Interviewer: The target is a DinB family protein from Saprospirales.

Target sequence: MKAFFLTAVALLFAGAAFTQPLTKADRKAAIKYINWSNKELKKSLKGLTAEQLNWKPGEDRWSPQDCMYHIAFSEGALRGALDQALAAPADPAAKAALEVTDEQVKMMITDRSNPVKTAQPFEPQNTGFKSLEAAKAAFKERRAMLIDLVKKADPDMRNHIVTLPFGKLDAYQFVLFIAGHTNRHTLQIEEVKASPGYPVGK

Starting minibinder sequence: MEKKYNGDGMVVWVYLRQIFENLKKNPKMTKEQIEYSEELLEIFAETVDKVQAGDEEAKEGITKLFQDIYNYLMKLKEELK

The two are predicted to dock like this:
Amino acid sequence: MKAFFLTAVALLFAGAAFTQPLTKADRKAAIKYINWSNKELKKSLKGLTAEQLNWKPGEDRWSPQDCMYHIAFSEGALRGALDQALAAPADPAAKAALEVTDEQVKMMITDRSNPVKTAQPFEPQNTGFKSLEAAKAAFKERRAMLIDLVKKADPDMRNHIVTLPFGKLDAYQFVLFIAGHTNRHTLQIEEVKASPGYPVGK
Amino acid sequence: MEKKYNGDGMVVWVYLRQIFENLKKNPKMTKEQIEYSEELLEIFAETVDKVQAGDEEAKEGITKLFQDIYNYLMKLKEELK
Repeated sequence: MKAFFLTAVALLFAGAAFTQPLTKADRKAAIKYINWSNKELKKSLKGLTAEQLNWKPGEDRWSPQDCMYHIAFSEGALRGALDQALAAPADPAAKAALEVTDEQVKMMITDRSNPVKTAQPFEPQNTGFKSLEAAKAAFKERRAMLIDLVKKADPDMRNHIVTLPFGKLDAYQFVLFIAGHTNRHTLQIEEVKASPGYPVGK
Repeated sequence: MEKKYNGDGMVVWVYLRQIFENLKKNPKMTKEQIEYSEELLEIFAETVDKVQAGDEEAKEGITKLFQDIYNYLMKLKEELK
């Protein structure tokens, strides 16, 4: 009888533990994804000539350099939303109601099926970057800060919520969203490089 | 999950939300301005969903909708200084 009661209590607590604290493995996984995202972008831009970097596959389409400007600008904007979520009170009830998985977040942000036409503040010429080197430097600094955030994040990180048009993500998932957004545009760079008429480098 | 998400639209929405959240910190922002801004952001979110679903009217209109919301929020930012 006593063992049966303890088992029932343990099962109730196991059910309540769906909102687990951030683990060392979780931090390693996020940092690995961030570093992978950085490596793929760097590889995508490696060795491109000025002509290749500035080549656009059509009117109102982005060059590889335009993509890099957008990536760097977006890193700053998305970090602001993450910081606000982490500064807001924890919401374990909202976390417990989330159904989206970490893998679904990575899939969602990298889906390029229906791109949005360029919006004025996000157009590459409006990002404020004066050179590719400035954009790369800003990105490198901001990405290093993101890794540091993950290393130092409170174990309660997943109880902080970011609201998106399709629903809500926890703050750990939003880190994956930030890194995945970089990869979204790395894939765009690769599409440009595969386009008919893309210049042959020397 | 039954819905697919539009990554471009999501990033733009996050940017608009960030601007709005910063404005809400200003005690001069009225309840009416807050409610109207929330409504605009909800309309943008609905339009993002339609774009992801392949809606051609949404695809053609979303850039102007963004610009209109952005301009409204920037006007508020100037007025609340």

Designer: All the structures and binding effects we discuss are predicted by computation, not measured in a laboratory.

Interviewer: With the starting design as the reference, would you keep or drop the variant that changes binder Gln52 to Ala?

Designer: Either way; predicted binding hardly shifts. In helix 2, Gln52 hydrogen-bonds to target Asp111 and, through its backbone, to target Asn114. Alanine makes no lasting contact, so those bonds seem to bring little net benefit here. The reference stays as it is.

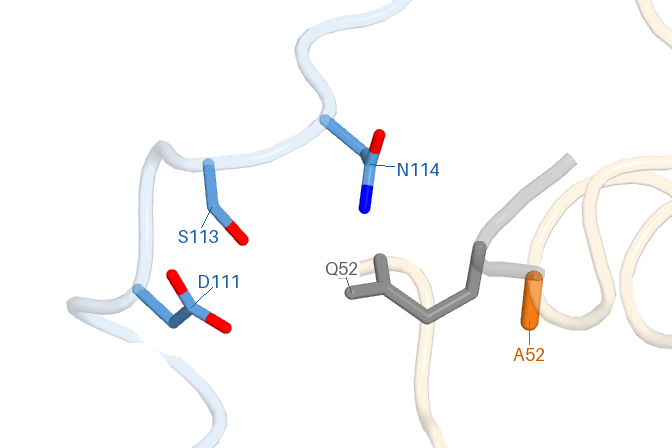
Binder Gln52 to Ala near target Asp111, Ser113 and Asn114, with the old side chain gray, the new one orange and target residues blue. These views use one predicted model apiece and draw its polar contacts as dashes; the discussion ignores those that don't recur across predictions.

Interviewer: Is binder Tyr5 to Met deleterious to binding?

Designer: No, it is predicted to be neutral. This loop tyrosine rests against target Met108 and Phe166. Methionine keeps Met108 and trades Phe166 for Leu164, Leu169 and Phe177, so one set of hydrophobic contacts apparently substitutes for another. Tyr5 stays.

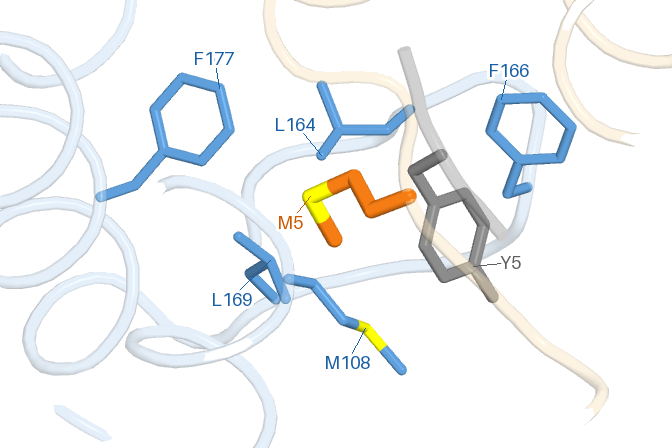
Binder Tyr5 to Met among target Met108, Leu164, Phe166, Leu169 and Phe177.

Interviewer: How does binder Tyr5 to Asn stack up against the reference?

Designer: Behind it in predicted binding, so it is dropped. The variant cannot be placed reliably on the target, but a short, polar amide is probably a poor replacement for the ring against target Met108 and Phe166.

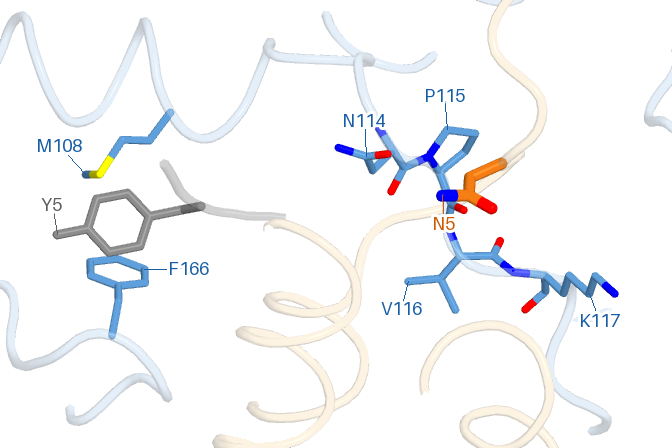
Binder Tyr5 to Asn, laid onto the earlier design's pose, near target Met108, Val116 and Phe166.

Interviewer: Is binder Gln18 to Tyr likely to strengthen binding?

Designer: Yes, that is the prediction, and this variant becomes the reference. At this helix 1 position, both residues lie against target Gly80 and Gln84, though tyrosine gives up a hydrogen bond to the backbone of target Ala81. A flat ring may cover the helix surface left open by glycine more effectively. Nearby, binder Tyr15 gains contacts with target Ala77 and Pro121.

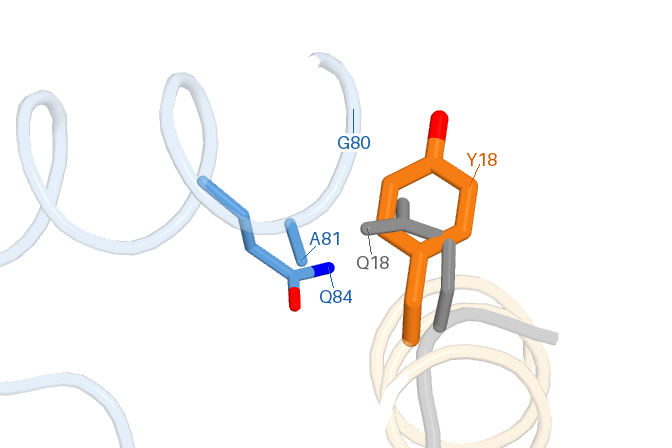
Binder Gln18 to Tyr beside target Gly80, Ala81 and Gln84.

Interviewer: If binder Thr63 to Phe were the only difference from the reference, would binding remain the same?

Designer: No, it is predicted to fall sharply. Thr63, in helix 3, sits against target Lys117 and hydrogen-bonds to its backbone. Phenylalanine has no hydroxyl and may be too bulky beside that loop, although its placement is uncertain. Thr63 stays.

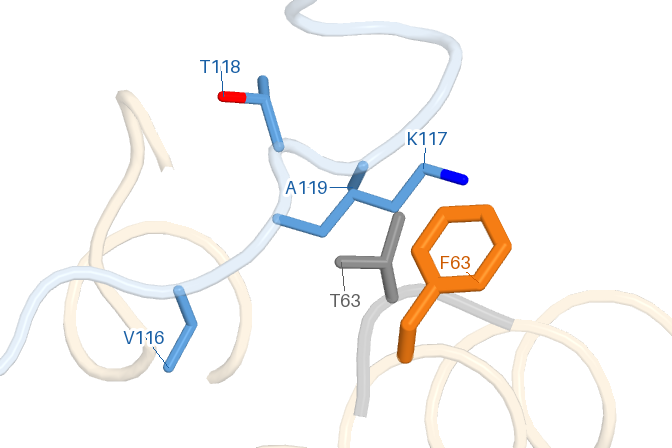
Binder Thr63 to Phe near target Val116, Lys117, Thr118 and Ala119.

Interviewer: Would you keep or drop binder Asn22 to Val?

Designer: Drop it; modelled binding suffers badly. Asn22 in helix 1 hydrogen-bonds to target Gln84, which a valine side chain cannot do. That loss is a plausible cause, but there is no dependable bound structure to confirm it.

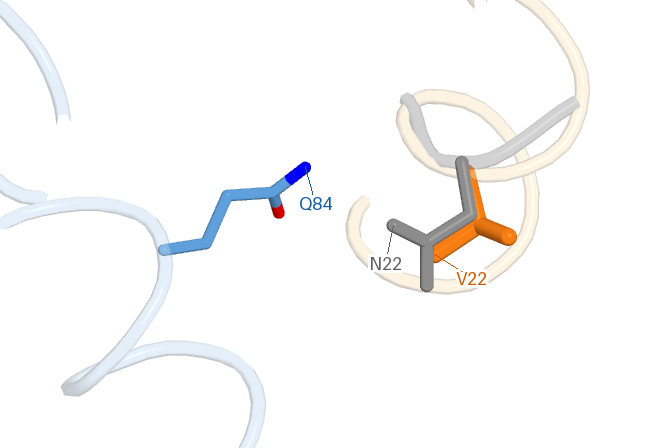
Binder Asn22 to Val beside target Gln84.

Interviewer: Is binder Val14 to Ala deleterious?

Designer: Yes, it is predicted to be strongly deleterious, so Val14 remains. This helix 1 valine meets target Phe174. How the variant would sit is unclear, but removing two methyl groups may leave a gap in the hydrophobic interface.

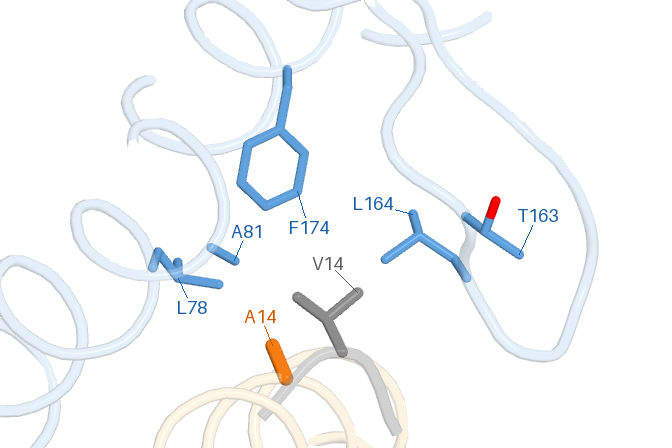
Binder Val14 to Ala among target Leu78, Ala81, Leu164 and Phe174.

Interviewer: How does binder Tyr5 to Asp compare with the reference?

Designer: It falls behind in computed binding and is set aside. As with asparagine, no clear binding arrangement emerges. Since methionine is tolerated, I infer that the patch around target Met108 and Phe166 prefers a sizeable hydrophobic group to a short polar or charged one.

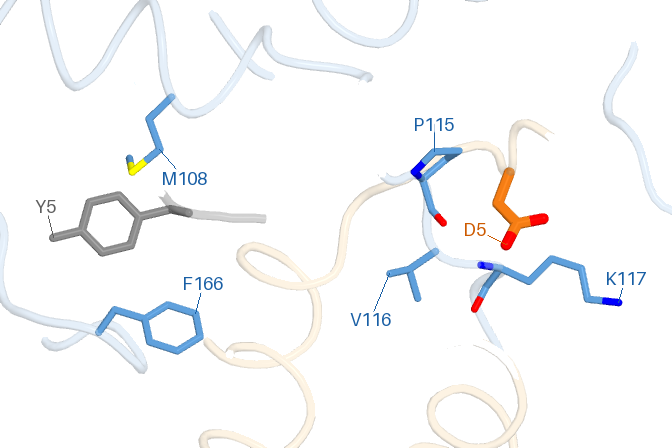
Binder Tyr5 to Asp, laid onto the earlier design's pose, near target Met108, Lys117 and Phe166.

Interviewer: On the current reference, is binder Gln52 to Ala likely to strengthen binding?

Designer: Yes, the predicted gain is large, and this becomes the reference. Here Gln52 only grazes target Asp111 and Asn114. Ala52 makes a backbone hydrogen bond to Asn114, and binder Val48 gains contact with target Pro165. Trimming an underused side chain may let helix 2 settle better. The same mutation is neutral before Tyr18 is present, so its value appears to depend on the rest of the binder.

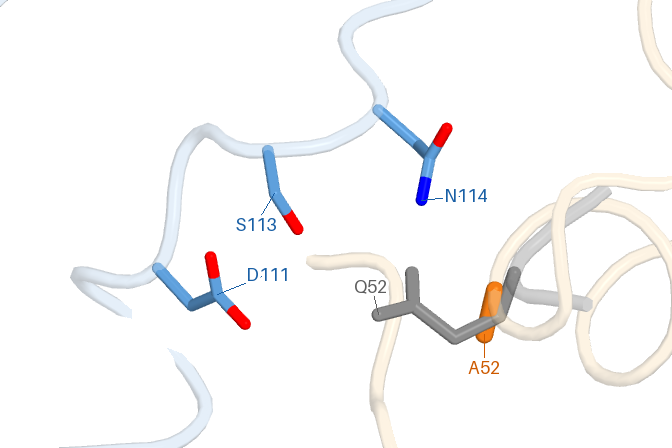
Binder Gln52 to Ala near target Asp111, Ser113 and Asn114.

Interviewer: If binder Tyr18 to Leu were the only change, would binding stay the same?

Designer: No, it is expected to drop steeply, so Tyr18 stays. Leucine still touches target Gly80 and Gln84 and adds Ala77, but loses Ala81 and the backbone hydrogen bond to Gln84. Binder Met10, Trp13 and Val14 also lose contacts along target Thr163 to Pro165. Despite some gains elsewhere, this suggests that the ring helps seat helix 1 as a whole.

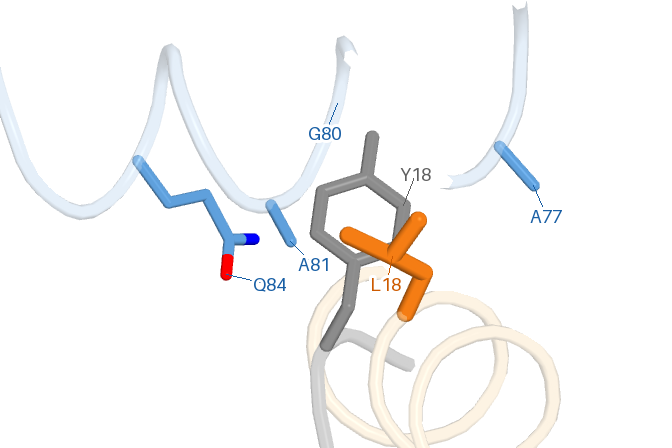
Binder Tyr18 to Leu beside target Ala77, Gly80, Ala81 and Gln84.

Interviewer: Would you keep or drop binder Trp13 to Phe?

Designer: Keep it; predicted binding improves, making it the reference. Both rings reach from helix 1 to target Thr163, Leu164 and Pro165, and binder Arg17 now touches Thr163 too. The smaller ring may leave room for that neighbor while covering the same surface.

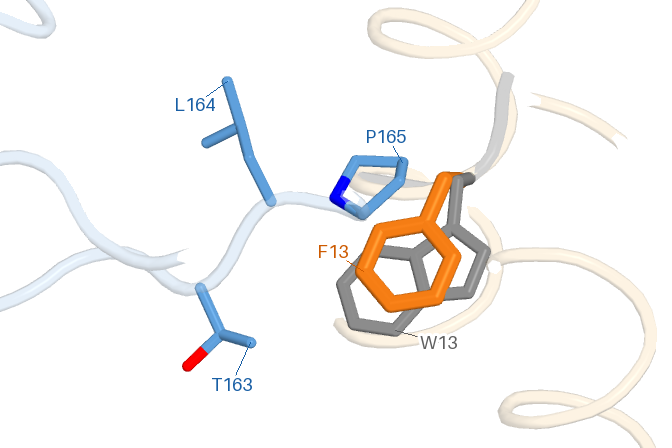
Binder Trp13 to Phe against target Thr163, Leu164 and Pro165.

Interviewer: Is binder Tyr18 to Thr deleterious?

Designer: Yes, it is predicted to weaken binding and is not kept. Threonine retains the contact and backbone hydrogen bond with target Gln84, but seems too short to cover Gly80 and Ala81. Among other shifts, binder Thr63 loses its hydrogen bond to target Lys117.

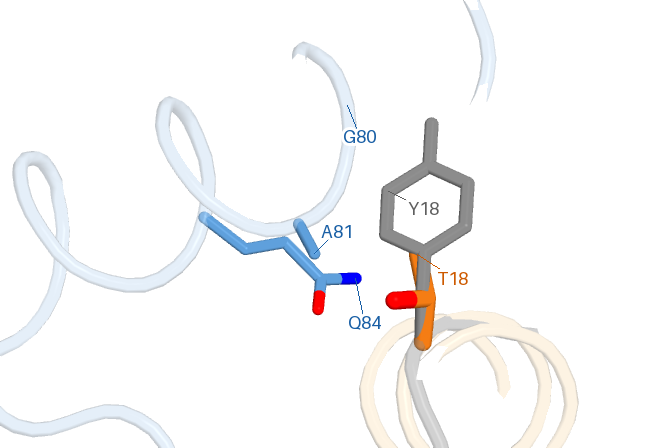
Binder Tyr18 to Thr beside target Gly80, Ala81 and Gln84.

Interviewer: How does binder Tyr70 to Thr stack up against the reference?

Designer: Behind it in modelled binding, so Tyr70 remains. From helix 3, the tyrosine lies against target Gln120 and Pro121, whereas threonine only brushes Gln120. Aromatic rings pair well with proline, and losing that pairing probably contributes.

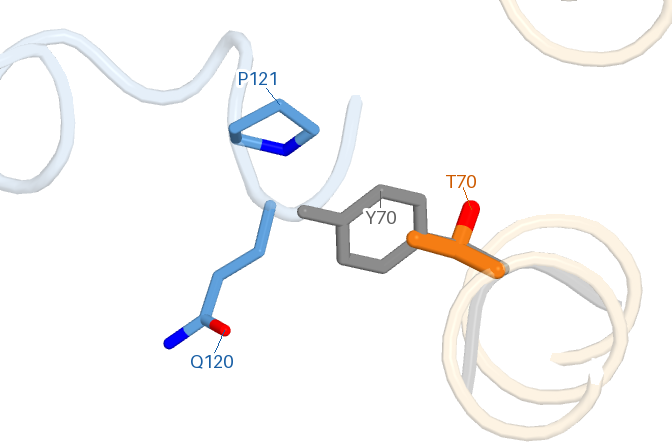
Binder Tyr70 to Thr near target Gln120 and Pro121.

Interviewer: Is binder Glu21 to Leu likely to strengthen binding?

Designer: No, the prediction is roughly neutral. Either side chain leans from helix 1 onto target Gln84, suggesting that this contact does not need a charge. The reference keeps Glu21.

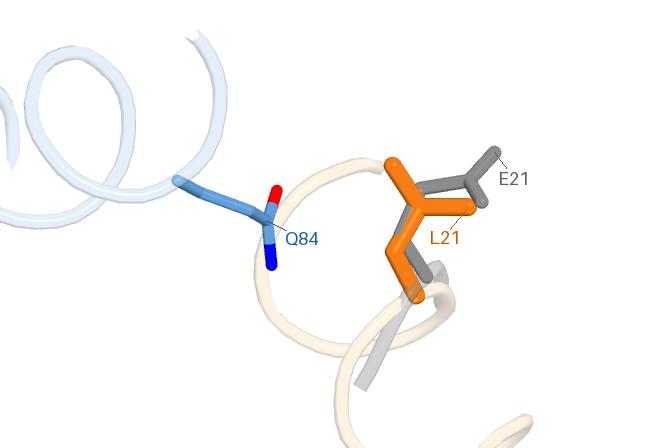
Binder Glu21 to Leu beside target Gln84.

Interviewer: If binder Val11 to Ile were the only difference, would binding remain the same?

Designer: Yes, it is predicted to stay about the same. Both residues fit from helix 1 among target Leu78, Phe122, Phe177 and His181. Isoleucine also reaches target Ile109, while binder Met10 loses target Leu164, and the two effects may cancel. Val11 stays.

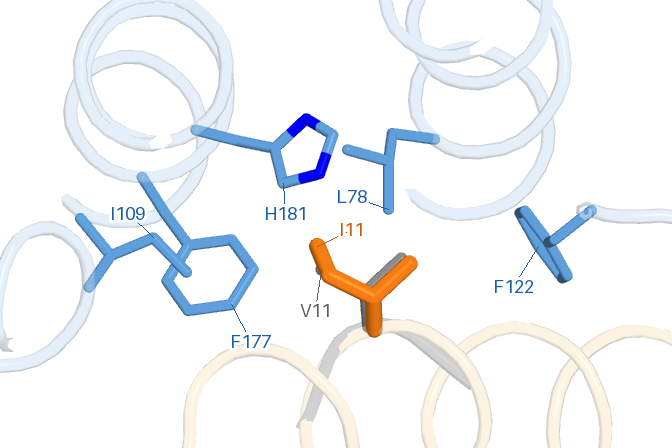
Binder Val11 to Ile among target Leu78, Ile109, Phe122, Phe177 and His181.

Interviewer: Which design comes out best overall?

Designer: The one combining Gln18 to Tyr, Gln52 to Ala and Trp13 to Phe. Its predicted binding is far better than the starting design's, and its interface is modelled with confidence.

Final sequence: MEKKYNGDGMVVFVYLRYIFENLKKNPKMTKEQIEYSEELLEIFAETVDKVAAGDEEAKEGITKLFQDIYNYLMKLKEELK

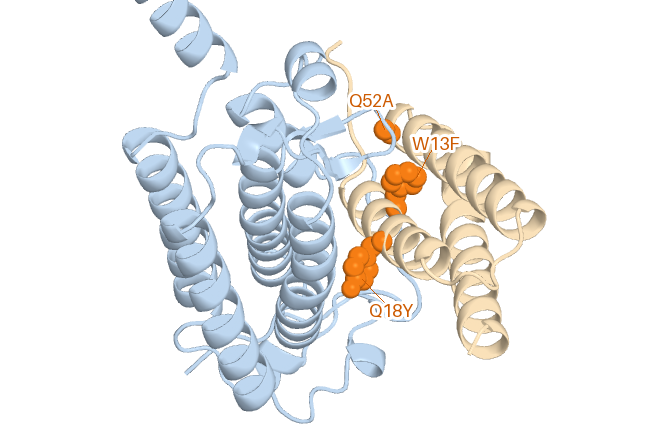
The whole final complex, with the target pale blue, the binder pale orange and the changed binder side chains Phe13, Tyr18 and Ala52 as orange spheres.

Interviewer: What does this target want from a binder?

Designer: The predictions favor a largely hydrophobic face on binder helix 1: Phe13 against target Thr163 to Pro165, Val14 against Phe174, Tyr18 across Gly80, Ala81 and Gln84, and valine or isoleucine at position 11. Around that face, they favor tyrosine or methionine at binder position 5, a ring at 70 and, with Tyr18 present, a small alanine at 52.

They also favor small hydrogen-bonding side chains at binder Asn22 and Thr63. Binder Asp8 forms a modelled salt bridge with target Arg184, though no variant tests it, and position 21 accepts glutamate or leucine. The changes to avoid are short polar residues at 5 or 70, alanine at 14, leucine or threonine at 18, and hydrophobic replacements such as valine at 22 or phenylalanine at 63.